Side-chain substitutions in a minibinder against a peptidoglycan recognition protein

The target is a peptidoglycan recognition family protein from Bacilli, or possibly one domain of it.

Target sequence: MFEQRGYSTSSGNPRGVVIHDTGNENSTISSEVSYMKQNYSSTRVFVHTFIDNQQIINIADTKYMAEGAGPYANPYFVQFEMPHEYTAASFANQLGNAAYYTAYILKQNNLPVTKGTKDGGGTVWTHAMISNYLGGTDHEDPISYWSTAARKLFGTTYNINNFVELVQAYYNQM

Starting binder sequence: VKFSKRAKKFLKKAKKAKSSEEAVEIYYKMIDDDDDDDDDDIKIEIGKEALKIIAFQYALIKQ

Folding the sequences together gives this model.
């Protein structure tokens, strides 16, 4: 179904993770998975995994690259989508699941937990960071989703620094 | 940031909750009942700590 191409890293393995949100209001993880599968033939866009408050759904083998974040990210990173959550409990659970998954991918590939940097180093990236630091894509996810949900549900802020801390916490237990 | 005695008590209770829903209820009750003494910066940090605790304790795969 999805085309299988190897990573461009010297190891043949991914060197990190890119985080997306789906950008759709009121969609479910199952509808987002179905949409990506049904539209791949025309869009040629896919990620490896979708993560919500209850499920981590892998739809493409992480041994092969995805096509979700442009030419400077796709050959190097495992990529996943976060469909939007609307309650405090579900948003927190989703972040936990996403951070656990990220930590798992990094551990399985013998990679440390580090925030992406402007010079291209680091293992944990948002699509926004790919756009702003590496180019080849023009998306700002998941900045607005995280900030809006964190503000509405917990009266607080949430950004990549918070997510990296959570990934590190799970990573330390593995 | 220095948390009030009420916020510290919430954090201990939240760690003992049986689910993320229960921990959220404890958090919201604490904010409604006891946060009049906390300024806006403290409330932001309490929310951040609550989110962190719940995201780390109650994820699908977390034991």
């Amino acid at each position: 179904m999805f085309e299988q191409r190897g990573y461009s890293t010297s190891s043949g393995n991914p060197r990190g993770v890119v985080i997306h949100d789906t950008g759709n209001e009121n969609s479910t993880i199952s509808s987002e998975v179905s949409y990506m599968k049904q539209n791949y033939s025309s869009t040629r866009v896919f990620v490896h995994t979708f993560i919500d408050n209850q499920q981590i759904i892998n739809i493409a083998d992480t041994k092969y690259m995805a096509e979700g974040a442009g030419p400077y990210a796709n050959p190097y990173f495992v990529q996943f989508e976060m469909p939007h959550e609307y309650t405090a409990a579900s948003f927190a659970n989703q972040l936990g699941n996403a951070a656990y998954y990220t930590a798992y991918i990094l551990k399985q590939n013998n990679l440390p937990v580090t925030k992406g940097t402007k010079d291209g180093g680091g293992t944990v990236w948002t699509h926004a960071m790919i756009s702003n630091y590496l180019g080849g894509t023009d998306h700002e996810d998941p900045i607005s989703y995280w900030s809006t949900a964190a503000r509405k549900l917990f009266g607080t802020t949430y950004n990549i620094n918070n997510f990296v801390e959570l990934v590190q916490a799970y990573y330390n237990q593995m | 940031v220095k948390f009030s005695k009420r916020a510290k008590k919430f954090l201990k209770k939240a760690k003992k909750a049986k689910s993320s829903e229960e921990a959220v209820e404890i958090y919201y009750k604490m904010i409604d009942d006891d946060d009049d003494d906390d300024d806006d910066d403290i409330k932001i940090e309490i929310g951040k700590e609550a989110l962190k605790i719940i995201a780390f304790q109650y994820a699908l795969i977390k034991q």

All structures and binding outcomes here are computed predictions, and none has been checked by experiment.

1. The first mutant is Ala55→Ile + Leu60→Gln. In the parent sequence, meaning the best binder so far, Ala55 of helix 3 packs against target Ala92 and Leu166, while Leu60, in the tail, touches target Gln54 and hydrogen-bonds through its backbone to Asn97. Benchmarked against the parent, the mutant ranks lower for predicted binding. Ile55 reaches target Leu95, but Gln60 finds no steady partner. Despite new contacts from binder Tyr58, the backbone hydrogen bonds to target Tyr170 disappear and binder Leu51 loses target Phe91. The branched isoleucine may keep the helix from seating fully.

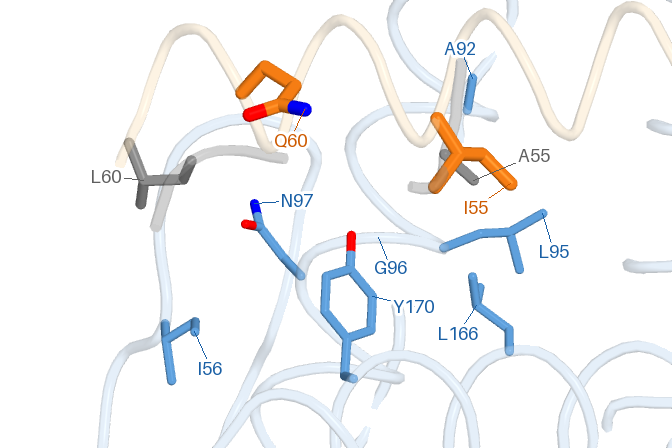
Ala55→Ile + Leu60→Gln near target Ala92, Leu95, Asn97 and Leu166, with old side chains gray, new ones orange and target residues blue. In every panel, a dashed line is a polar contact in that particular model; the text goes by what most predictions agree on, which may be fewer bonds.

2. Next comes Ser20→Tyr + Leu60→Gln + Lys62→His. Ser20, in helix 2, touches target Ala89 and hydrogen-bonds to Asn93. Leu60 contacts target Gln54 and Asn97, and Lys62 contacts target Tyr170 and Gln173. Predicted binding is far worse than the parent's. Tyr20 lies against Ala89 and Asn93 without the hydrogen bond, binder Glu21 loses Ala89, and both new tail residues are largely disengaged. The ring may be too bulky for the serine's place, although the losses cannot be apportioned.

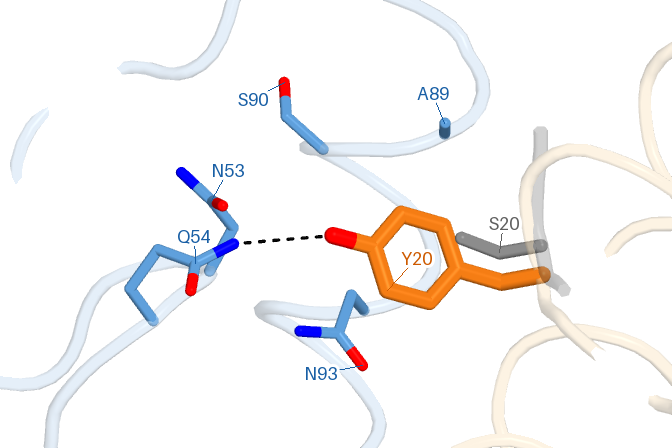
Ser20→Tyr beside target Ala89, Ser90 and Asn93.

3. In Val24→Thr + Leu51→Tyr, two nonpolar residues gain hydroxyl groups. Val24 rests on target Ala88 and Ala89, and Leu51 sits among target Phe91, Ala92, Leu95, Phe154 and Tyr158. This mutant is predicted to bind far more weakly than the parent, and no reliable complex emerges. A pocket that suits leucine plausibly cannot take a longer, rigid ring, and threonine may also suit the two alanines poorly.

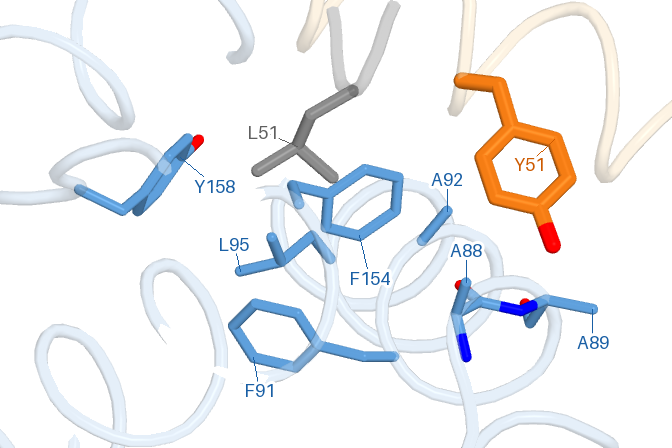
Leu51→Tyr among target Phe91, Ala92, Leu95, Phe154 and Tyr158.

4. Ala50→Glu + Phe56→Leu alters two positions in helix 3. Ala50 packs against target Phe154, and Phe56 covers target Leu166, Ala169, Tyr170 and Gln173. With these substitutions in place, the modelled engagement is far worse than the parent's, and the binder's placement is uncertain. Leucine preserves nonpolar character, so the likelier cause is glutamate, whose charge would be costly to bury against an aromatic ring.

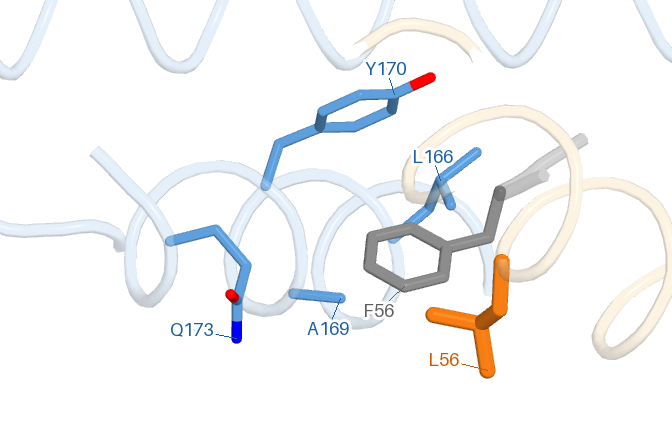
Phe56→Leu beside target Leu166, Ala169, Tyr170 and Gln173.

5. The mutant Tyr27→Arg + Tyr28→His + Ala55→Val changes both contacting helices. Tyr27 packs on target Phe154 and hydrogen-bonds to its backbone, Tyr28 bonds to the backbone of target Leu153, and Ala55 faces target Ala92 and Leu166. Against the parent, it ranks far lower for predicted binding, with no dependable docking arrangement. Replacing the tyrosines may strip the cover from Phe154, while valine repeats the branching tried at position 55 in mutant 1.

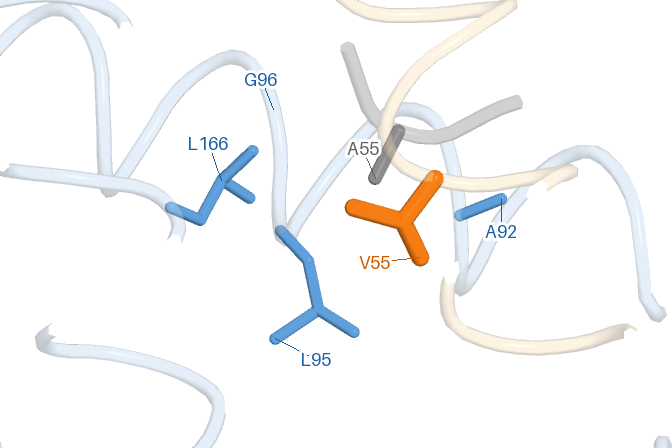
Ala55→Val near target Ala92, Leu95, Gly96 and Leu166.

6. Leu51→Ile + Ile54→Tyr + Lys62→Arg changes the pocket leucine, an isoleucine that touches target Ala92 and Phe154, and the lysine beside target Tyr170 and Gln173. Computed binding is far worse than that of the parent, and no convincing complex forms. Isoleucine has leucine's volume but branches nearer the backbone, and tyrosine adds bulk next to it. Either could spoil a close fit.

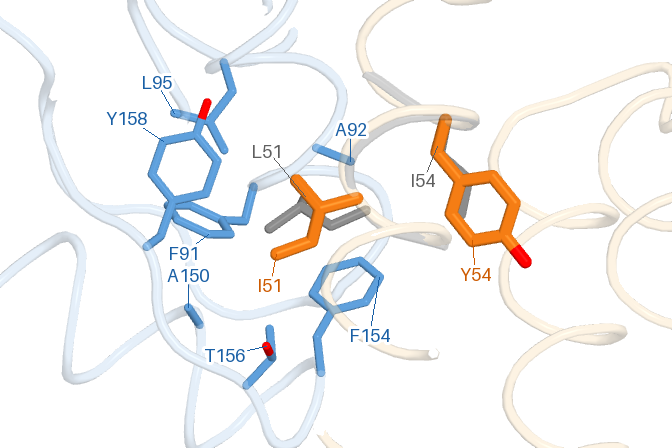
Leu51→Ile + Ile54→Tyr near target Phe91, Ala92, Leu95 and Phe154.

7. In Tyr27→Ile + Lys48→Gln + Ile54→Trp, the outgoing Tyr27 and Ile54 both touch target Phe154, and Lys48 contacts the target loop at Thr156 and Thr157. The mutant is expected to bind far more weakly than the parent. Gln48 hydrogen-bonds to that loop and to target Asn162, and Trp54 spreads to target Ala88, Ala89 and Asn93. However, Ile27 makes no lasting contact, and binder Ser20 and Glu21 lose their hold. Tryptophan may be displacing helix 2, so that its added contacts come at its neighbors' expense.

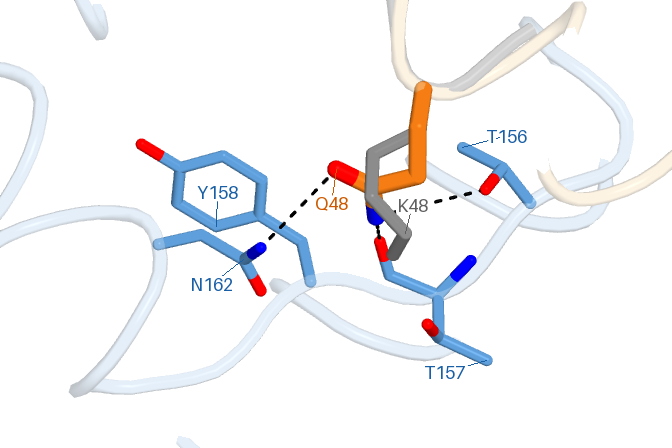
Lys48→Gln beside target Thr156, Thr157, Tyr158 and Asn162.

8. Ile44→Phe + Phe56→Ser + Leu60→Phe affects both ends of the interface. Ile44 touches target Thr156, Phe56 lies on the target helix bearing Tyr170, and Leu60 touches target Gln54. With these in place, the target is predicted to be engaged about as well as by the parent, which is retained. Phe44 adds packing on target Thr157 and Phe60 meets target Ile56, while Ser56 keeps only the backbone bond to Tyr170. Either the ring at binder position 56 is dispensable or the gains offset its loss.

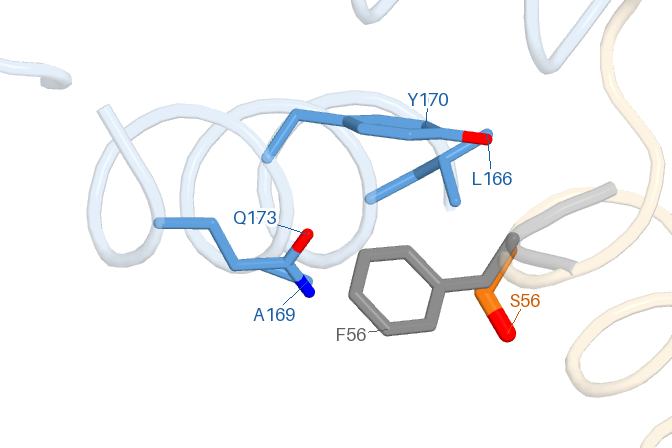
Phe56→Ser beside target Leu166, Ala169, Tyr170 and Gln173.

9. Gly47→Arg + Leu51→Phe + Ala55→Arg enlarges three residues along one face of helix 3. Gly47 grazes target Phe154 and Thr156, Leu51 fills the nonpolar pocket, and Ala55 meets target Ala92 and Leu166. Compared with the parent, the mutant ranks far lower for predicted binding and has no well-defined position on the target. This face probably lies too close to the target for such large side chains, particularly charged ones.

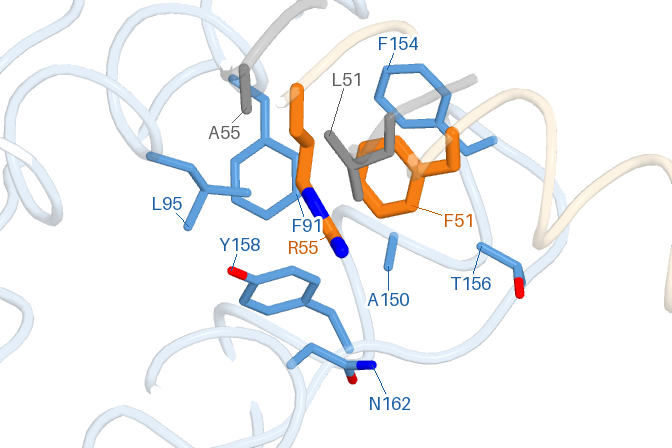
Leu51→Phe + Ala55→Arg near target Phe91, Leu95, Phe154 and Asn162.

10. Ile26→Leu + Ile44→Glu pairs a helix 2 residue lacking steady target contact with one that packs on target Thr156 and bonds to it through the backbone. Predicted binding is better than the parent's, and this mutant becomes the parent sequence. Glu44 keeps both Thr156 contacts and adds a salt bridge to target Arg151, and binder Ala59 now touches target Tyr170. Leu26 remains off the interface. The charge pair at the edge of the site is the likely benefit, though neither substitution is tested alone.

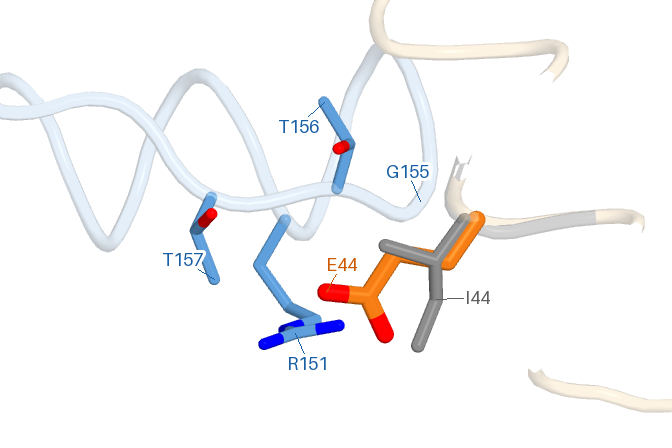
Ile44→Glu beside target Arg151, Gly155, Thr156 and Thr157.

11. The new parent receives Lys43→Leu + Phe56→Leu + Leu60→Lys. Lys43 has no steady partner, Phe56 covers target Leu166, Ala169, Tyr170 and Gln173, and Leu60 now rests on Tyr170. The mutant is predicted to bind about as strongly as the parent and is not carried forward. Leu56 keeps all of those partners except Gln173, Lys60 touches target Gln54, and Leu43 makes no steady contact. Leucine appears adequate at position 56, which strengthens the case against Glu50 in mutant 4.

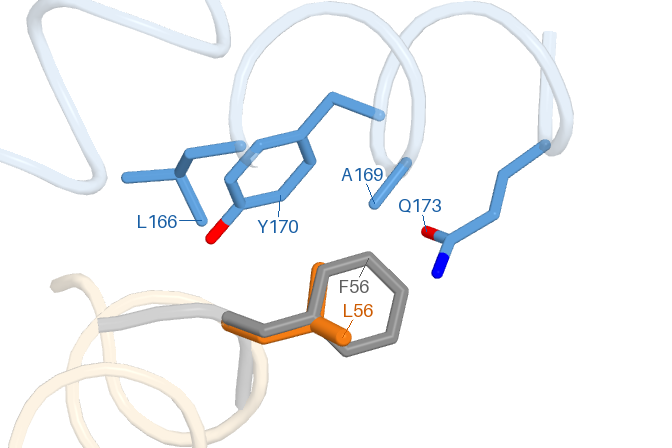
Phe56→Leu next to target Leu166, Ala169, Tyr170 and Gln173.

12. Tyr27→Phe + Phe56→Leu + Leu60→Lys again replaces the two residues on target Tyr170 and also removes the hydroxyl that bonds to the backbone of target Phe154. The modelled engagement matches that of the parent, which stays. Phe27 still packs on Phe154, Leu56 behaves as before, and Lys60 has no steady partner. The ring at position 27 seems to matter more than its hydrogen bond.

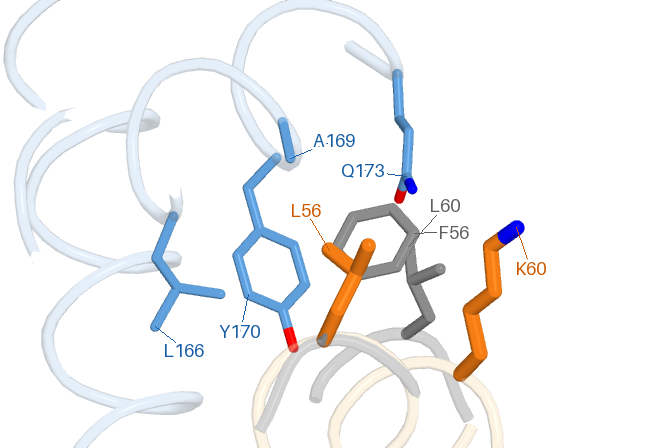
Phe56→Leu + Leu60→Lys, shown with target Leu166, Ala169, Tyr170 and Gln173.

13. In Val24→Leu + Tyr28→Trp + Leu51→Tyr, Val24 initially touches target Ala88 and Ala89, Tyr28 contacts target Ala88 and Leu153, and Leu51 occupies the pocket beside target Phe91. Benchmarked against the parent, the mutant ranks far lower for predicted binding, and no trustworthy complex is found. Sharing Tyr51 with mutant 3 suggests an overfilled pocket, but both mutants also alter Val24.

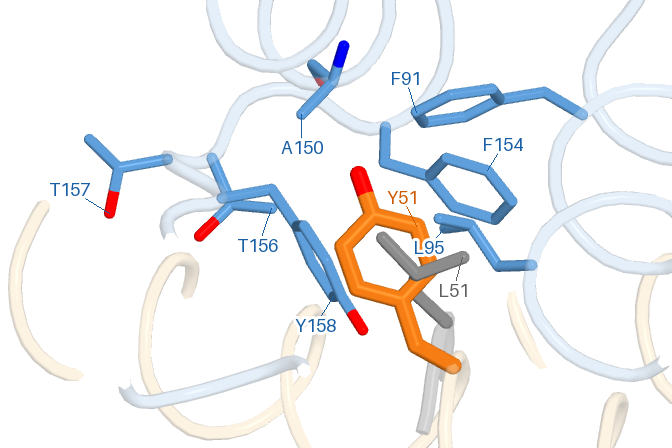
Leu51→Tyr near target Phe91, Leu95, Phe154 and Tyr158.

14. Met30→Phe + Phe56→Leu + Leu60→Lys combines the pair on target Tyr170 with a helix 2 position that has no steady target contact. Computed binding is better than the parent's, so all three substitutions are carried forward. Phe30 stays off the interface, Leu56 holds target Leu166, Ala169 and Tyr170, and Lys60 only brushes the surface. Binder Ala55 loses target Ala92, and binder Ala59 loses Tyr170. These contacts do not explain the gain. Since mutants 11 and 12 carry the same pair without benefit, Phe30 may help through the binder's internal packing, though it is never tested alone.

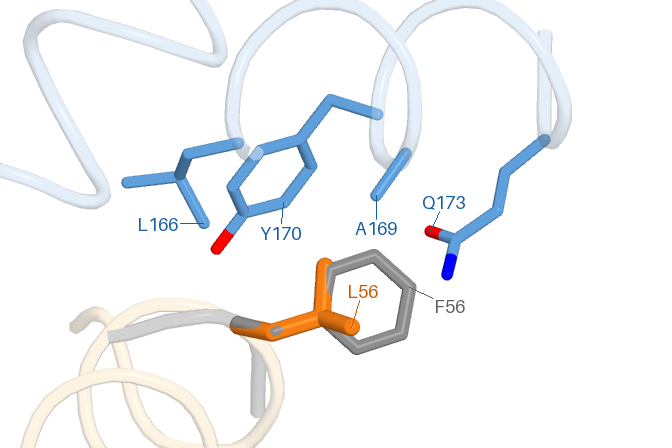
Phe56→Leu alongside target Leu166, Ala169, Tyr170 and Gln173.

15. This parent receives Tyr27→Phe + Ile61→Asn. Tyr27 packs on and hydrogen-bonds to target Phe154, and Ile61, in the tail, touches target Asn97 and Tyr100. The mutant is expected to bind about as strongly as the parent, which is kept. Phe27 preserves the packing and Asn61 disengages. Binder Tyr58 picks up target Asn53 and Asn93, and binder Ala59 reaches Tyr100, so rearrangement near the tail may compensate.

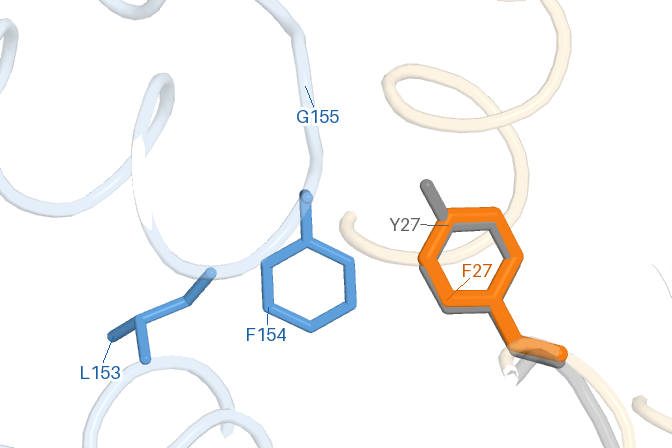
Tyr27→Phe beside target Leu153, Phe154 and Gly155.

16. Tyr27→Phe + Gln57→Asn + Ile61→Asn repeats the changes beside target Phe154 and Tyr100 and shortens Gln57, a helix 3 residue with no steady partner. Predicted engagement is about equal to the parent's, and nothing is carried forward. Asn57 only grazes target Tyr170, Asn61 again lets go, binder Tyr58 makes the same new contacts, and binder Ala55 regains target Ala92. Comparison with mutant 15 suggests that shortening residue 57 has little effect.

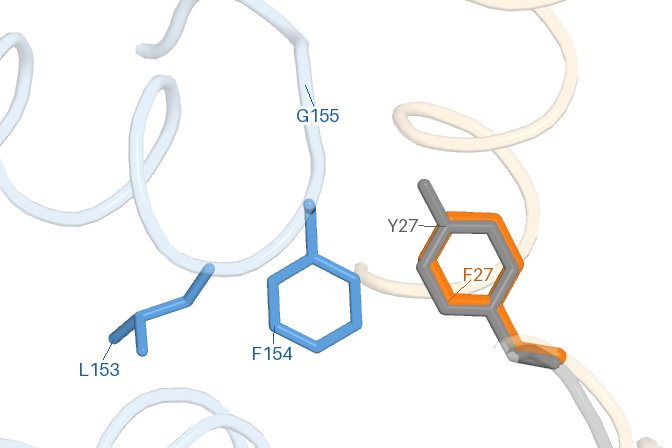
Tyr27→Phe near target Leu153, Phe154 and Gly155.

17. Tyr27→Phe + Gln57→Asn alters the tyrosine on target Phe154 and the unpartnered glutamine while leaving Ile61 intact. Against the parent, it ranks about equally for predicted binding, and the parent stands. Phe27 keeps its ring contact and Asn57 has no steady partner. As mutant 16 differs only at position 61, the isoleucine there appears replaceable.

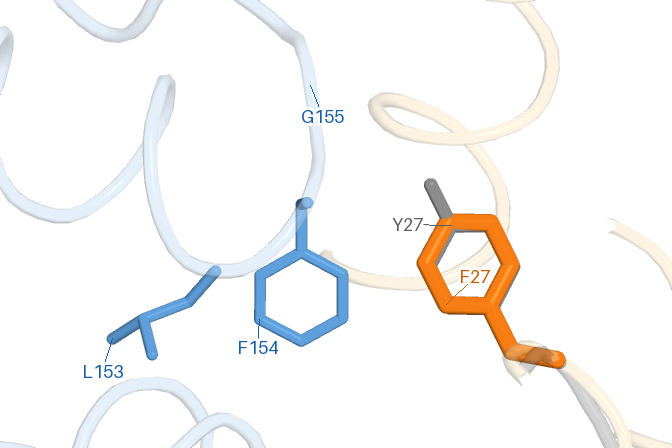
Tyr27→Phe next to target Leu153, Phe154 and Gly155.

The best design overall is mutant 14, which carries Ile26→Leu + Met30→Phe + Ile44→Glu + Phe56→Leu + Leu60→Lys relative to the start. It is predicted to bind better than the starting binder, and its interface is modelled with confidence.

Final binder sequence: VKFSKRAKKFLKKAKKAKSSEEAVELYYKFIDDDDDDDDDDIKEEIGKEALKIIALQYAKIKQ

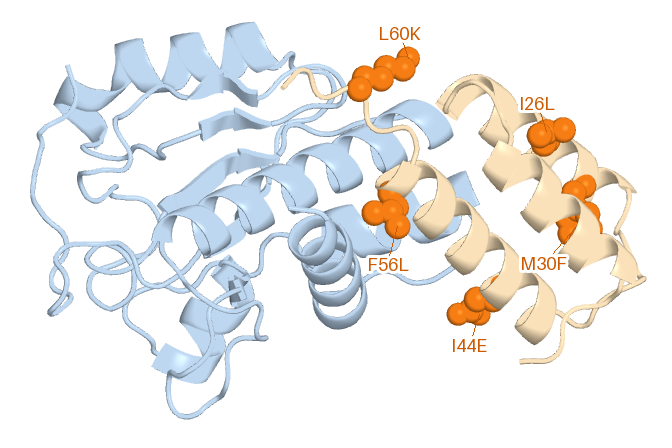
The whole final complex, with the target pale blue, the binder pale orange and side chains that differ from the start as orange spheres.

The predictions favor a closely fitted nonpolar center. Binder Leu51 fills the pocket formed by target Phe91, Ala92, Leu95, Phe154 and Tyr158, flanked by the binder's small Gly47, Ala50 and Ala55 and its medium-sized Ile54. Every mutant altering these positions fares worse in the models, although always with other substitutions present, so added bulk, new branching and buried charge are best avoided there. On helix 2, the predictions favor an aromatic ring at position 27, either tyrosine or phenylalanine, against target Phe154. They also support keeping Ser20, Val24 and Tyr28 against the target surface around Ala88, Ala89 and Leu153.

At the rim, the favored design uses complementary polar groups: binder Glu44 pairs with target Arg151, binder Lys52 pairs with target Glu165, and binder Lys48 hydrogen-bonds to target Thr156 and Thr157. Leucine suffices at binder position 56, and positions 57, 60 and 61 accept some variation, although both mutants with Gln60 lose predicted binding. Leu26 and Phe30 are worth retaining because each arrives with a predicted improvement, even though neither makes steady contact with the target.